# Side-chain swaps in a minibinder against a Citrobacter Rap1a-domain protein

The target is the Rap1a immunity protein domain-containing protein from Citrobacter.

Target sequence: MNTIAKLILTFSLYIPLVSHAENTEEFNGDYLLNGYELYEKDHNAIYQLPASAAFSGYVRGIVTVLSAEKDICISDPFDINQAFDVVGSLLKTNPQERNNLPAVIVAEALVEKYPCSPNGPSQRN

Starting binder: MSREGFDLLESKLRSVAEDPSLSPTLRENAREALEDLDAVAASPSEEDAEFLRDFGESFLEAFQ

The two are predicted to dock like this:
Amino acid sequence: MNTIAKLILTFSLYIPLVSHAENTEEFNGDYLLNGYELYEKDHNAIYQLPASAAFSGYVRGIVTVLSAEKDICISDPFDINQAFDVVGSLLKTNPQERNNLPAVIVAEALVEKYPCSPNGPSQRN
Amino acid sequence: MSREGFDLLESKLRSVAEDPSLSPTLRENAREALEDLDAVAASPSEEDAEFLRDFGESFLEAFQ
Repeated sequence: MNTIAKLILTFSLYIPLVSHAENTEEFNGDYLLNGYELYEKDHNAIYQLPASAAFSGYVRGIVTVLSAEKDICISDPFDINQAFDVVGSLLKTNPQERNNLPAVIVAEALVEKYPCSPNGPSQRN
Repeated sequence: MSREGFDLLESKLRSVAEDPSLSPTLRENAREALEDLDAVAASPSEEDAEFLRDFGESFLEAFQ
């Protein structure tokens, strides 16, 4: 058995362990922010990386539910990437918000950005 | 694994996608969200099972 074959086997075992260990964090505000940052670097991350898919699925799902229940009001057409940026910006600028429940963080950001205000966009204002 | 919160979110999204009285934009958003959640659920690692549980619990607490 040659020395090169032993090195290849050792190296292969080492690499998967290191990568795996760094992605096992709790699903919290820090996890959401990491998913957003992956999306910022490459918008295809939401289709390729679990952390980014969890972020996009949460934001897209909550936008949809809140809109259907009339808790928020989105435009037609609607740009989902703006919703991603709204949530991501809140997480980046408010470290203390990262300790809240992920669904609460997302919902609060969306309610702030997309209020249903019959008086706001109406002729009265 | 407990998927109650995840199933609730999926159920609400299907209800939106299948409701012809809702706008085309909202129904499209619902279908895309279901695809995103399927991608999360299709990751079969032990870590993904923990993520799905915490994912669902967060939603359930916020919307129940």

Every structure and effect described here comes from computational prediction, and binding has not been measured.

## Glu32→Thr and Ser43→Asn

Q: Binder Glu32, in helix 2, forms a salt bridge with target Arg60, while Ser43, in a loop, grazes target Pro50. What happens with Thr and Asn in their places?

A: The pair is expected to hurt. Thr32 still lies against Arg60 but has no charge to pair with it, and Asn43 finds no lasting partner. The lost salt bridge is a plausible cause, though neither swap is tested alone. The starting binder remains the template, the best design so far.

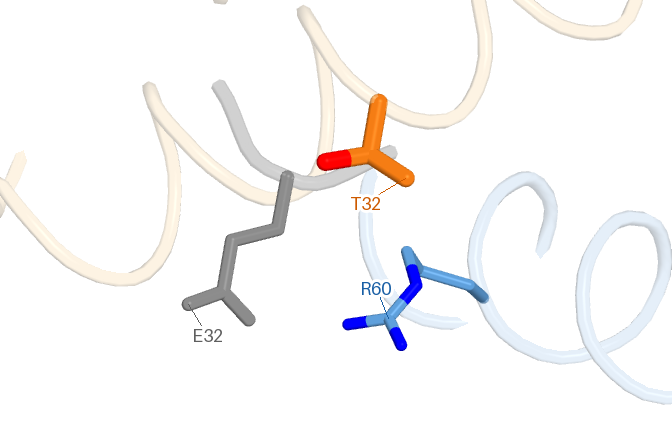
Glu32→Thr beside target Arg60, with the old side chain gray, the new one orange and target residues blue. Only one of the repeated predictions is pictured each time, with dashes for its possible hydrogen bonds; the description keeps to bonds found in a majority of the models.

## Asn29→Tyr and Val40→Tyr

Q: On binder helix 2, Asn29 lightly brushes target Arg60, Val63, Thr64, Ile74 and Phe78, and Val40 rests on target Ala53. How do two tyrosines fare?

A: They are expected to hurt. The variant has no reliable docked arrangement, so its contacts cannot be read. Either large ring might crowd helix 2 away from the target.

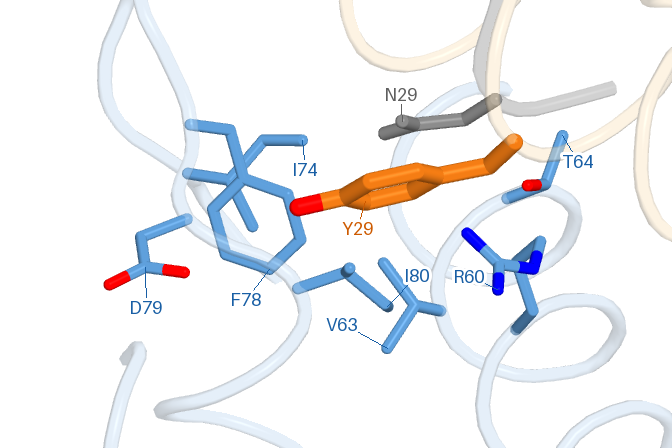
Asn29→Tyr, overlaid on the template's pose, near target Arg60, Val63, Thr64 and Phe78.

## Ala33→Val and Asp54→Tyr

Q: Binder Ala33, in helix 2, sits against target Arg60, and Asp54, in helix 3, just reaches target Phe27. What follows from enlarging both?

A: This variant is expected to hurt, and its placement on the target is uncertain. Branched valine may be too wide for alanine's space, but the tyrosine could equally be responsible.

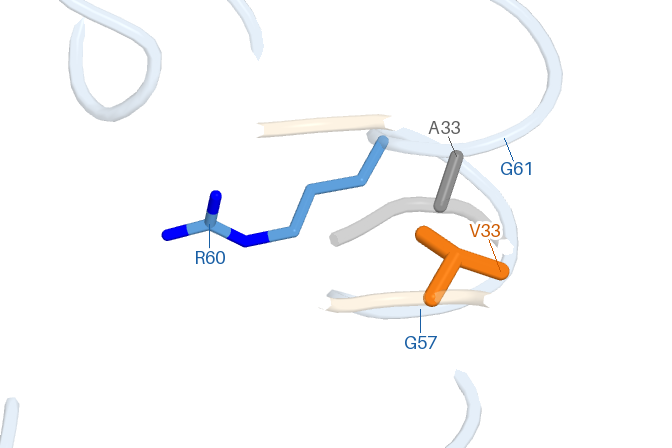
Ala33→Val beside target Gly57, Arg60 and Gly61.

## Glu32→Asp and Glu61→Arg

Q: Binder Glu32 pairs with target Arg60, and Glu61, in helix 3, has only a marginal contact with target Leu101. What comes of shortening the first and reversing the charge of the second?

A: Together the swaps are expected to help. Asp32 keeps the salt bridge, Arg61 settles against Leu101, and binder Asp36 gains a hydrogen bond to the backbone of target Gly57. The shorter acid may seat helix 2 more snugly, or arginine's long hydrocarbon stem may add useful packing. Both swaps enter the template.

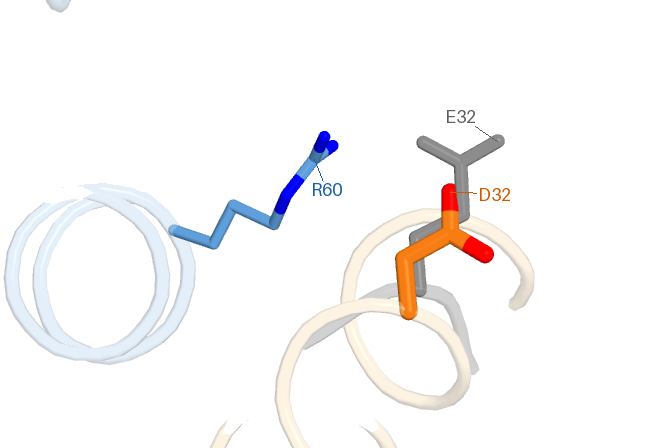
Glu32→Asp beside target Arg60.

## Phe55→Met

Q: Phe55, in binder helix 3, packs against target Phe27, Ala54 and Tyr58, and its backbone hydrogen-bonds to that tyrosine. What does methionine do here?

A: On its own, this swap is expected to help. Met55 gives up Ala54 but keeps the other interactions. Binder Leu9 shifts from target Gly61 to Tyr58 and binder Leu37 meets target Gly57, while helix 3 loses contacts with target Ile62 and Pro102. A flexible, unbranched chain probably fits between the target's aromatic rings more easily than another rigid ring does. Met55 is carried forward.

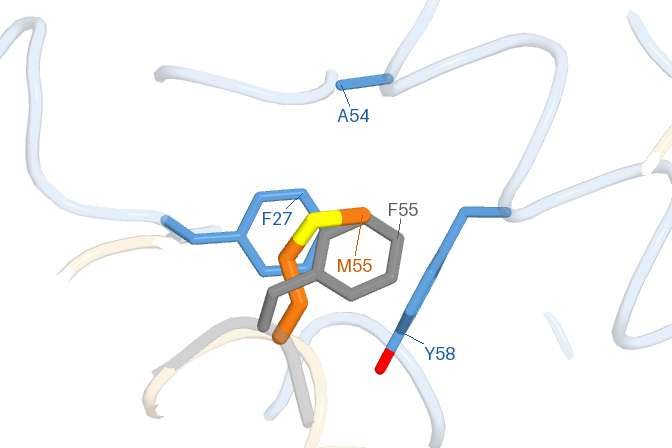
Phe55→Met among target Phe27, Ala54 and Tyr58.

## Leu13→Tyr and Asn29→Gly

Q: Leu13, in binder helix 1, covers target Gly61 and Thr64. In the current template, binder Asn29 hydrogen-bonds to Thr64 and to the backbone of target Arg60. What if the first grows and the second loses its side chain?

A: The variant is expected to hurt considerably, and no dependable complex emerges. Tyrosine may not fit so close to the target helix, while glycine removes side-chain hydrogen bonds and tends to loosen helices.

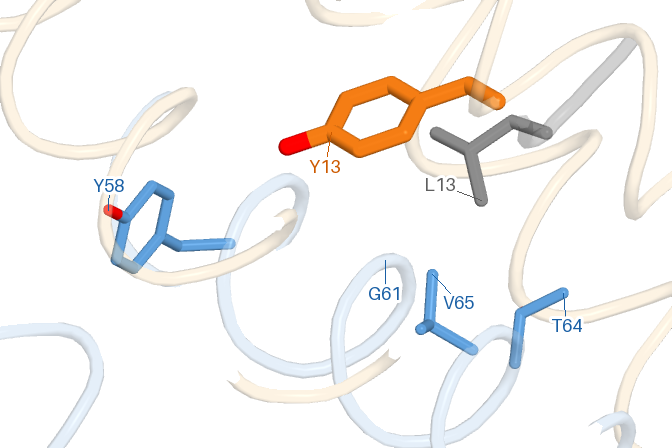
Leu13→Tyr, overlaid on the template's pose, near target Tyr58, Gly61, Thr64 and Val65.

## Leu13→His and Ser45→Arg

Q: Binder Leu13 lies over target Gly61 and Thr64, whereas Ser45, in a loop, has no stable contact with the target. How do histidine and arginine compare?

A: They are expected to hurt badly, again leaving the docking unresolved. Both variants that put a ring with a polar group at position 13 fare poorly, which suggests a preference for leucine's nonpolar shape, although each carries a second swap.

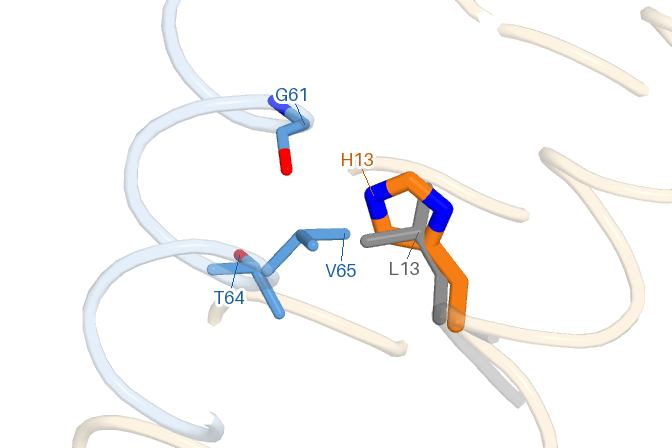
Leu13→His beside target Gly61, Thr64 and Val65.

## Asp54→Val

Q: Binder Asp54 only skims target Phe27. What is the effect of a small hydrophobic residue there?

A: Valine is expected to hurt. It packs on Phe27, but binder Met55 loses that ring and now touches target Pro102, and binder Asp36 stops packing on target Ser56. The new contact may come at the expense of better ones, and valine is also a mediocre helix former.

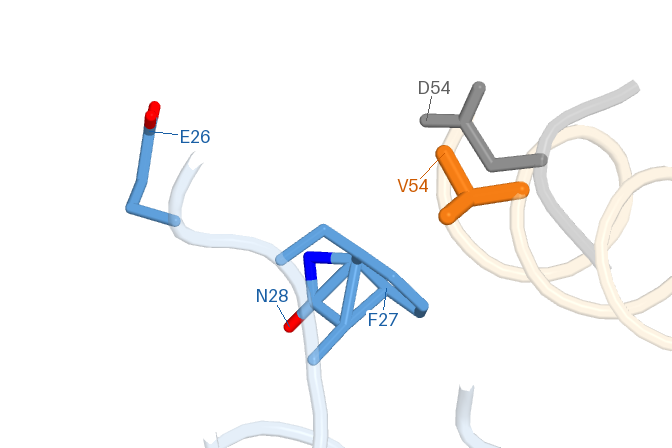
Asp54→Val beside target Glu26, Phe27 and Asn28.

## Leu37→Tyr and Asp54→Asn

Q: Leu37, in binder helix 2, rests on target Gly57, and binder Asp54 sits at the fringe of target Phe27. What do a phenol ring and a neutral amide bring?

A: The combination is expected to hurt substantially. Tyr37 hydrogen-bonds to the Gly57 backbone, and Asn54 remains peripheral. Further along helix 2, binder Asn29 loses its hydrogen bonds to target Arg60 and Thr64, and binder Thr25 slips off target Phe78. The bulky ring may displace the helix, though the lost charge could also matter.

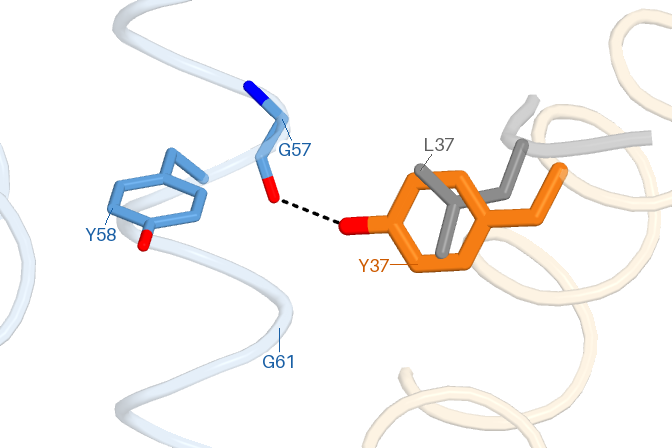
Leu37→Tyr near target Gly57, Tyr58 and Gly61, with the old binder overlaid on the new pose.

## Leu37→Phe and Met55→Tyr

Q: Binder Leu37 contacts target Gly57, and binder Met55 contacts target Phe27 and Tyr58. How does the interface respond to aromatic rings at both positions?

A: The swaps are expected to hurt greatly, and the binder finds no trustworthy placement. Two rigid rings may overfill this part of the interface, consistent with the earlier preference for methionine over phenylalanine at 55.

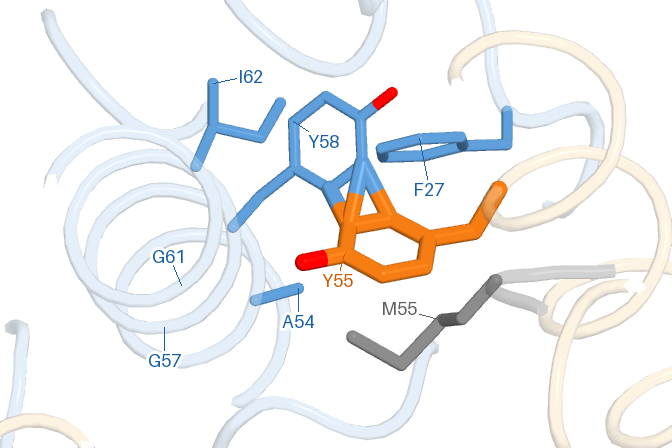
Met55→Tyr near target Phe27, Ala54, Gly57 and Tyr58.

## Ser43→Phe

Q: In the template, binder loop residue Ser43 makes no persistent contact with the target. What does a large nonpolar side chain change?

A: It is expected to hurt. Phe43 reaches target Pro50, and binder Phe63 gains target Ala103, so the contacts do not explain the result. The loop may simply prefer serine.

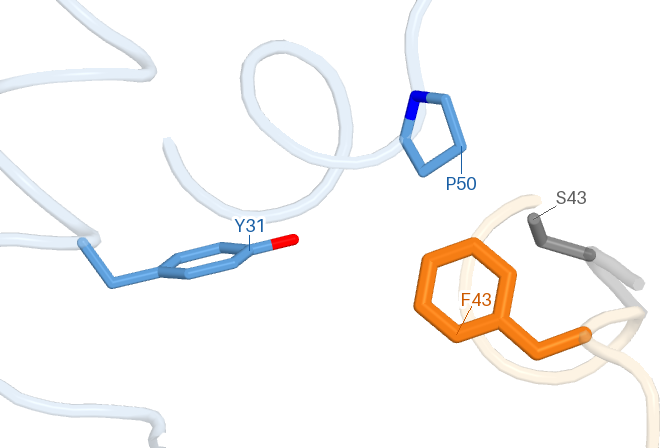
Ser43→Phe near target Tyr31 and Pro50.

## Leu26→Pro and Asn29→Arg

Q: On binder helix 2, Leu26 packs against target Thr64, Ser67 and Ala68, and Asn29 hydrogen-bonds to target Arg60 and Thr64. What happens with proline and arginine?

A: This pair is expected to hurt severely. Pro26 keeps only a faint contact with Thr64. Arg29 lies on target Val63 and Thr64 without the old hydrogen bonds, and binder Asp36 loses its bond to the target Gly57 backbone. Proline removes leucine's packing and may distort the helix, while a positive charge near Arg60 is probably unwelcome.

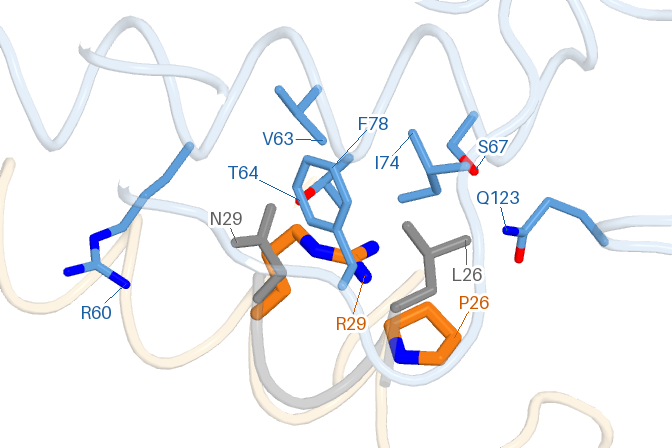
Asn29→Arg and Leu26→Pro near target Arg60, Val63, Thr64 and Ser67.

## Val16→Ala and Phe51→Glu

Q: Val16, in binder helix 1, touches target Thr64. Phe51, in helix 3, lies against target Phe27, Tyr31 and Ala54. What results from trimming one and charging the other?

A: These swaps are expected to hurt a great deal. Ala16 hardly reaches Thr64, and binder Leu26 loses both that residue and target Ala68. Glu51 packs on and hydrogen-bonds to Tyr31 but leaves Phe27 and Ala54. A new polar bond seems poor compensation for lost nonpolar packing at two sites.

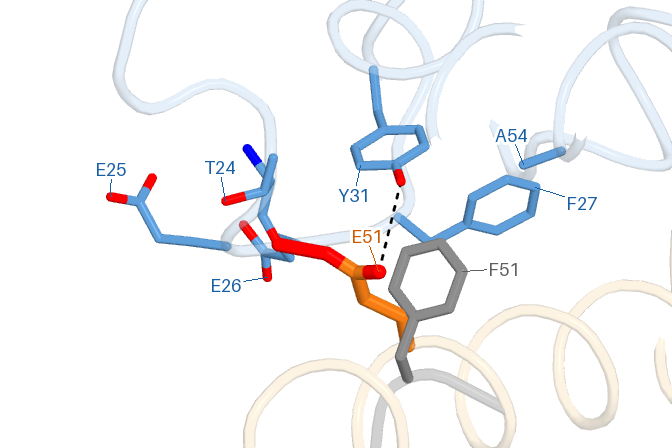
Phe51→Glu near target Glu26, Phe27, Tyr31 and Ala54.

## Leu37→Ala and Phe59→Gln

Q: Binder Leu37 covers target Gly57. Phe59, in binder helix 3, packs on target Val65, and its backbone hydrogen-bonds to target Tyr58. How do alanine and glutamine fare?

A: They are expected to hurt markedly, and the complex cannot be modelled with confidence. Both remove hydrophobic bulk that probably supports the binder's own core as well as the interface.

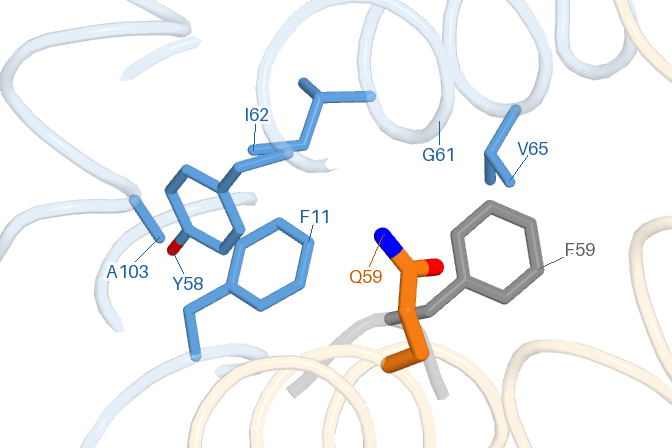
Phe59→Gln near target Tyr58, Gly61, Ile62 and Val65.

## Val16→Tyr and Met55→Val

Q: Binder Val16 meets target Thr64, and binder Met55 lies against target Phe27 and Tyr58. What if the first becomes larger and the second shorter?

A: The variant is expected to hurt heavily. Tyr16 spreads across target Thr64, Val65 and Ala68, and Val55 keeps methionine's partners, but binder Lys12 and Phe63 both lose Val65. Tyrosine may push these residues aside, or branched valine may fill position 55 less well.

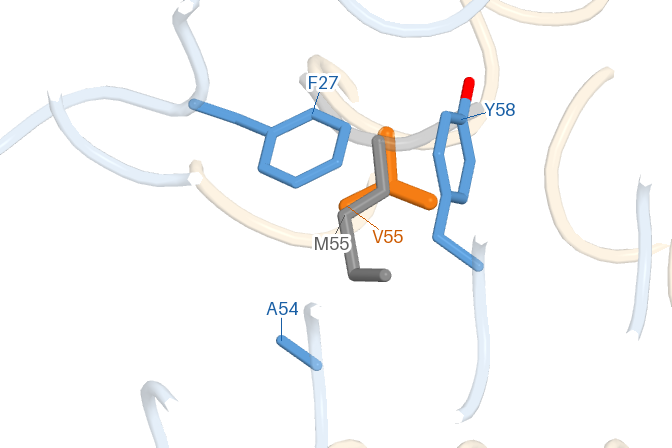
Met55→Val among target Phe27, Ala54 and Tyr58.

## Asn29→Ile and Ser58→Asp

Q: Binder Asn29 hydrogen-bonds to target Thr64 and the Arg60 backbone. Ser58, in binder helix 3, hydrogen-bonds to target Tyr58 and the Ala103 backbone. What follows when one turns nonpolar and the other acidic?

A: The two are expected to help. Ile29 trades its hydrogen bonds for packing on target Arg60, Val63 and Phe78. Asp58 keeps both of serine's bonds and nestles against target Phe27, Tyr58, Leu101, Pro102 and Ala103. Closer fit at either site may outweigh the loss of the salt bridge between binder Lys12 and target Glu69. Both swaps are kept, and their separate shares are unknown.

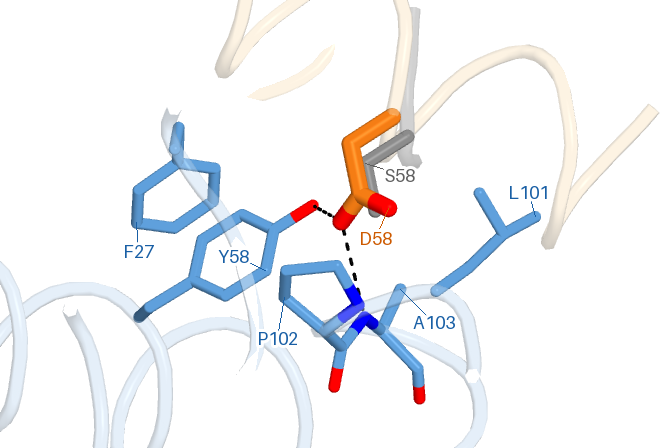
Ser58→Asp among target Phe27, Tyr58, Leu101, Pro102 and Ala103.

## What this target wants from a binder

The best design carries Asn29→Ile, Glu32→Asp, Phe55→Met, Ser58→Asp and Glu61→Arg. Its interface is modelled with confidence, and it is predicted to be far better than the start.

Final binder: MSREGFDLLESKLRSVAEDPSLSPTLREIARDALEDLDAVAASPSEEDAEFLRDMGEDFLRAFQ

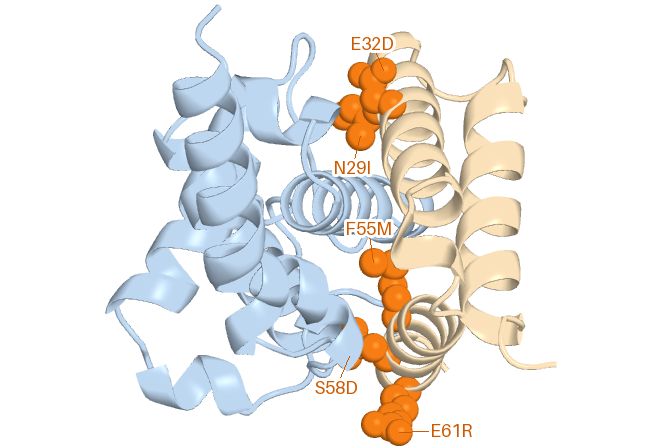
The final complex, with the target pale blue, the binder pale orange and the side chains that differ from the start as orange spheres.

The predictions favor medium-sized nonpolar side chains along the target helix running from Ala53 to Ala68. Binder Leu13 and Leu37 cover its exposed glycines, Val16 and Leu26 meet target Thr64, and Ile29 reaches target Val63 and Phe78. Acids at binder positions 32 and 36 suit target Arg60.

On binder helix 3, the predictions favor flexible methionine at 55, against target Phe27 and Tyr58, the only gain traced to a single swap. Phenylalanines at 51, 59 and 63 supply further packing. Asp58 offers hydrogen-bond acceptors to target Tyr58 and the Ala103 backbone, with binder Arg61 alongside on target Leu101.

The predictions argue against valine at binder position 54 and phenylalanine at 43, even though both add contacts. With less certainty, since these swaps come in pairs, they also disfavor rings at 13, 16, 37 and 55, proline at 26, losing the acid at 32, and shrinking the hydrophobic anchors or making them polar.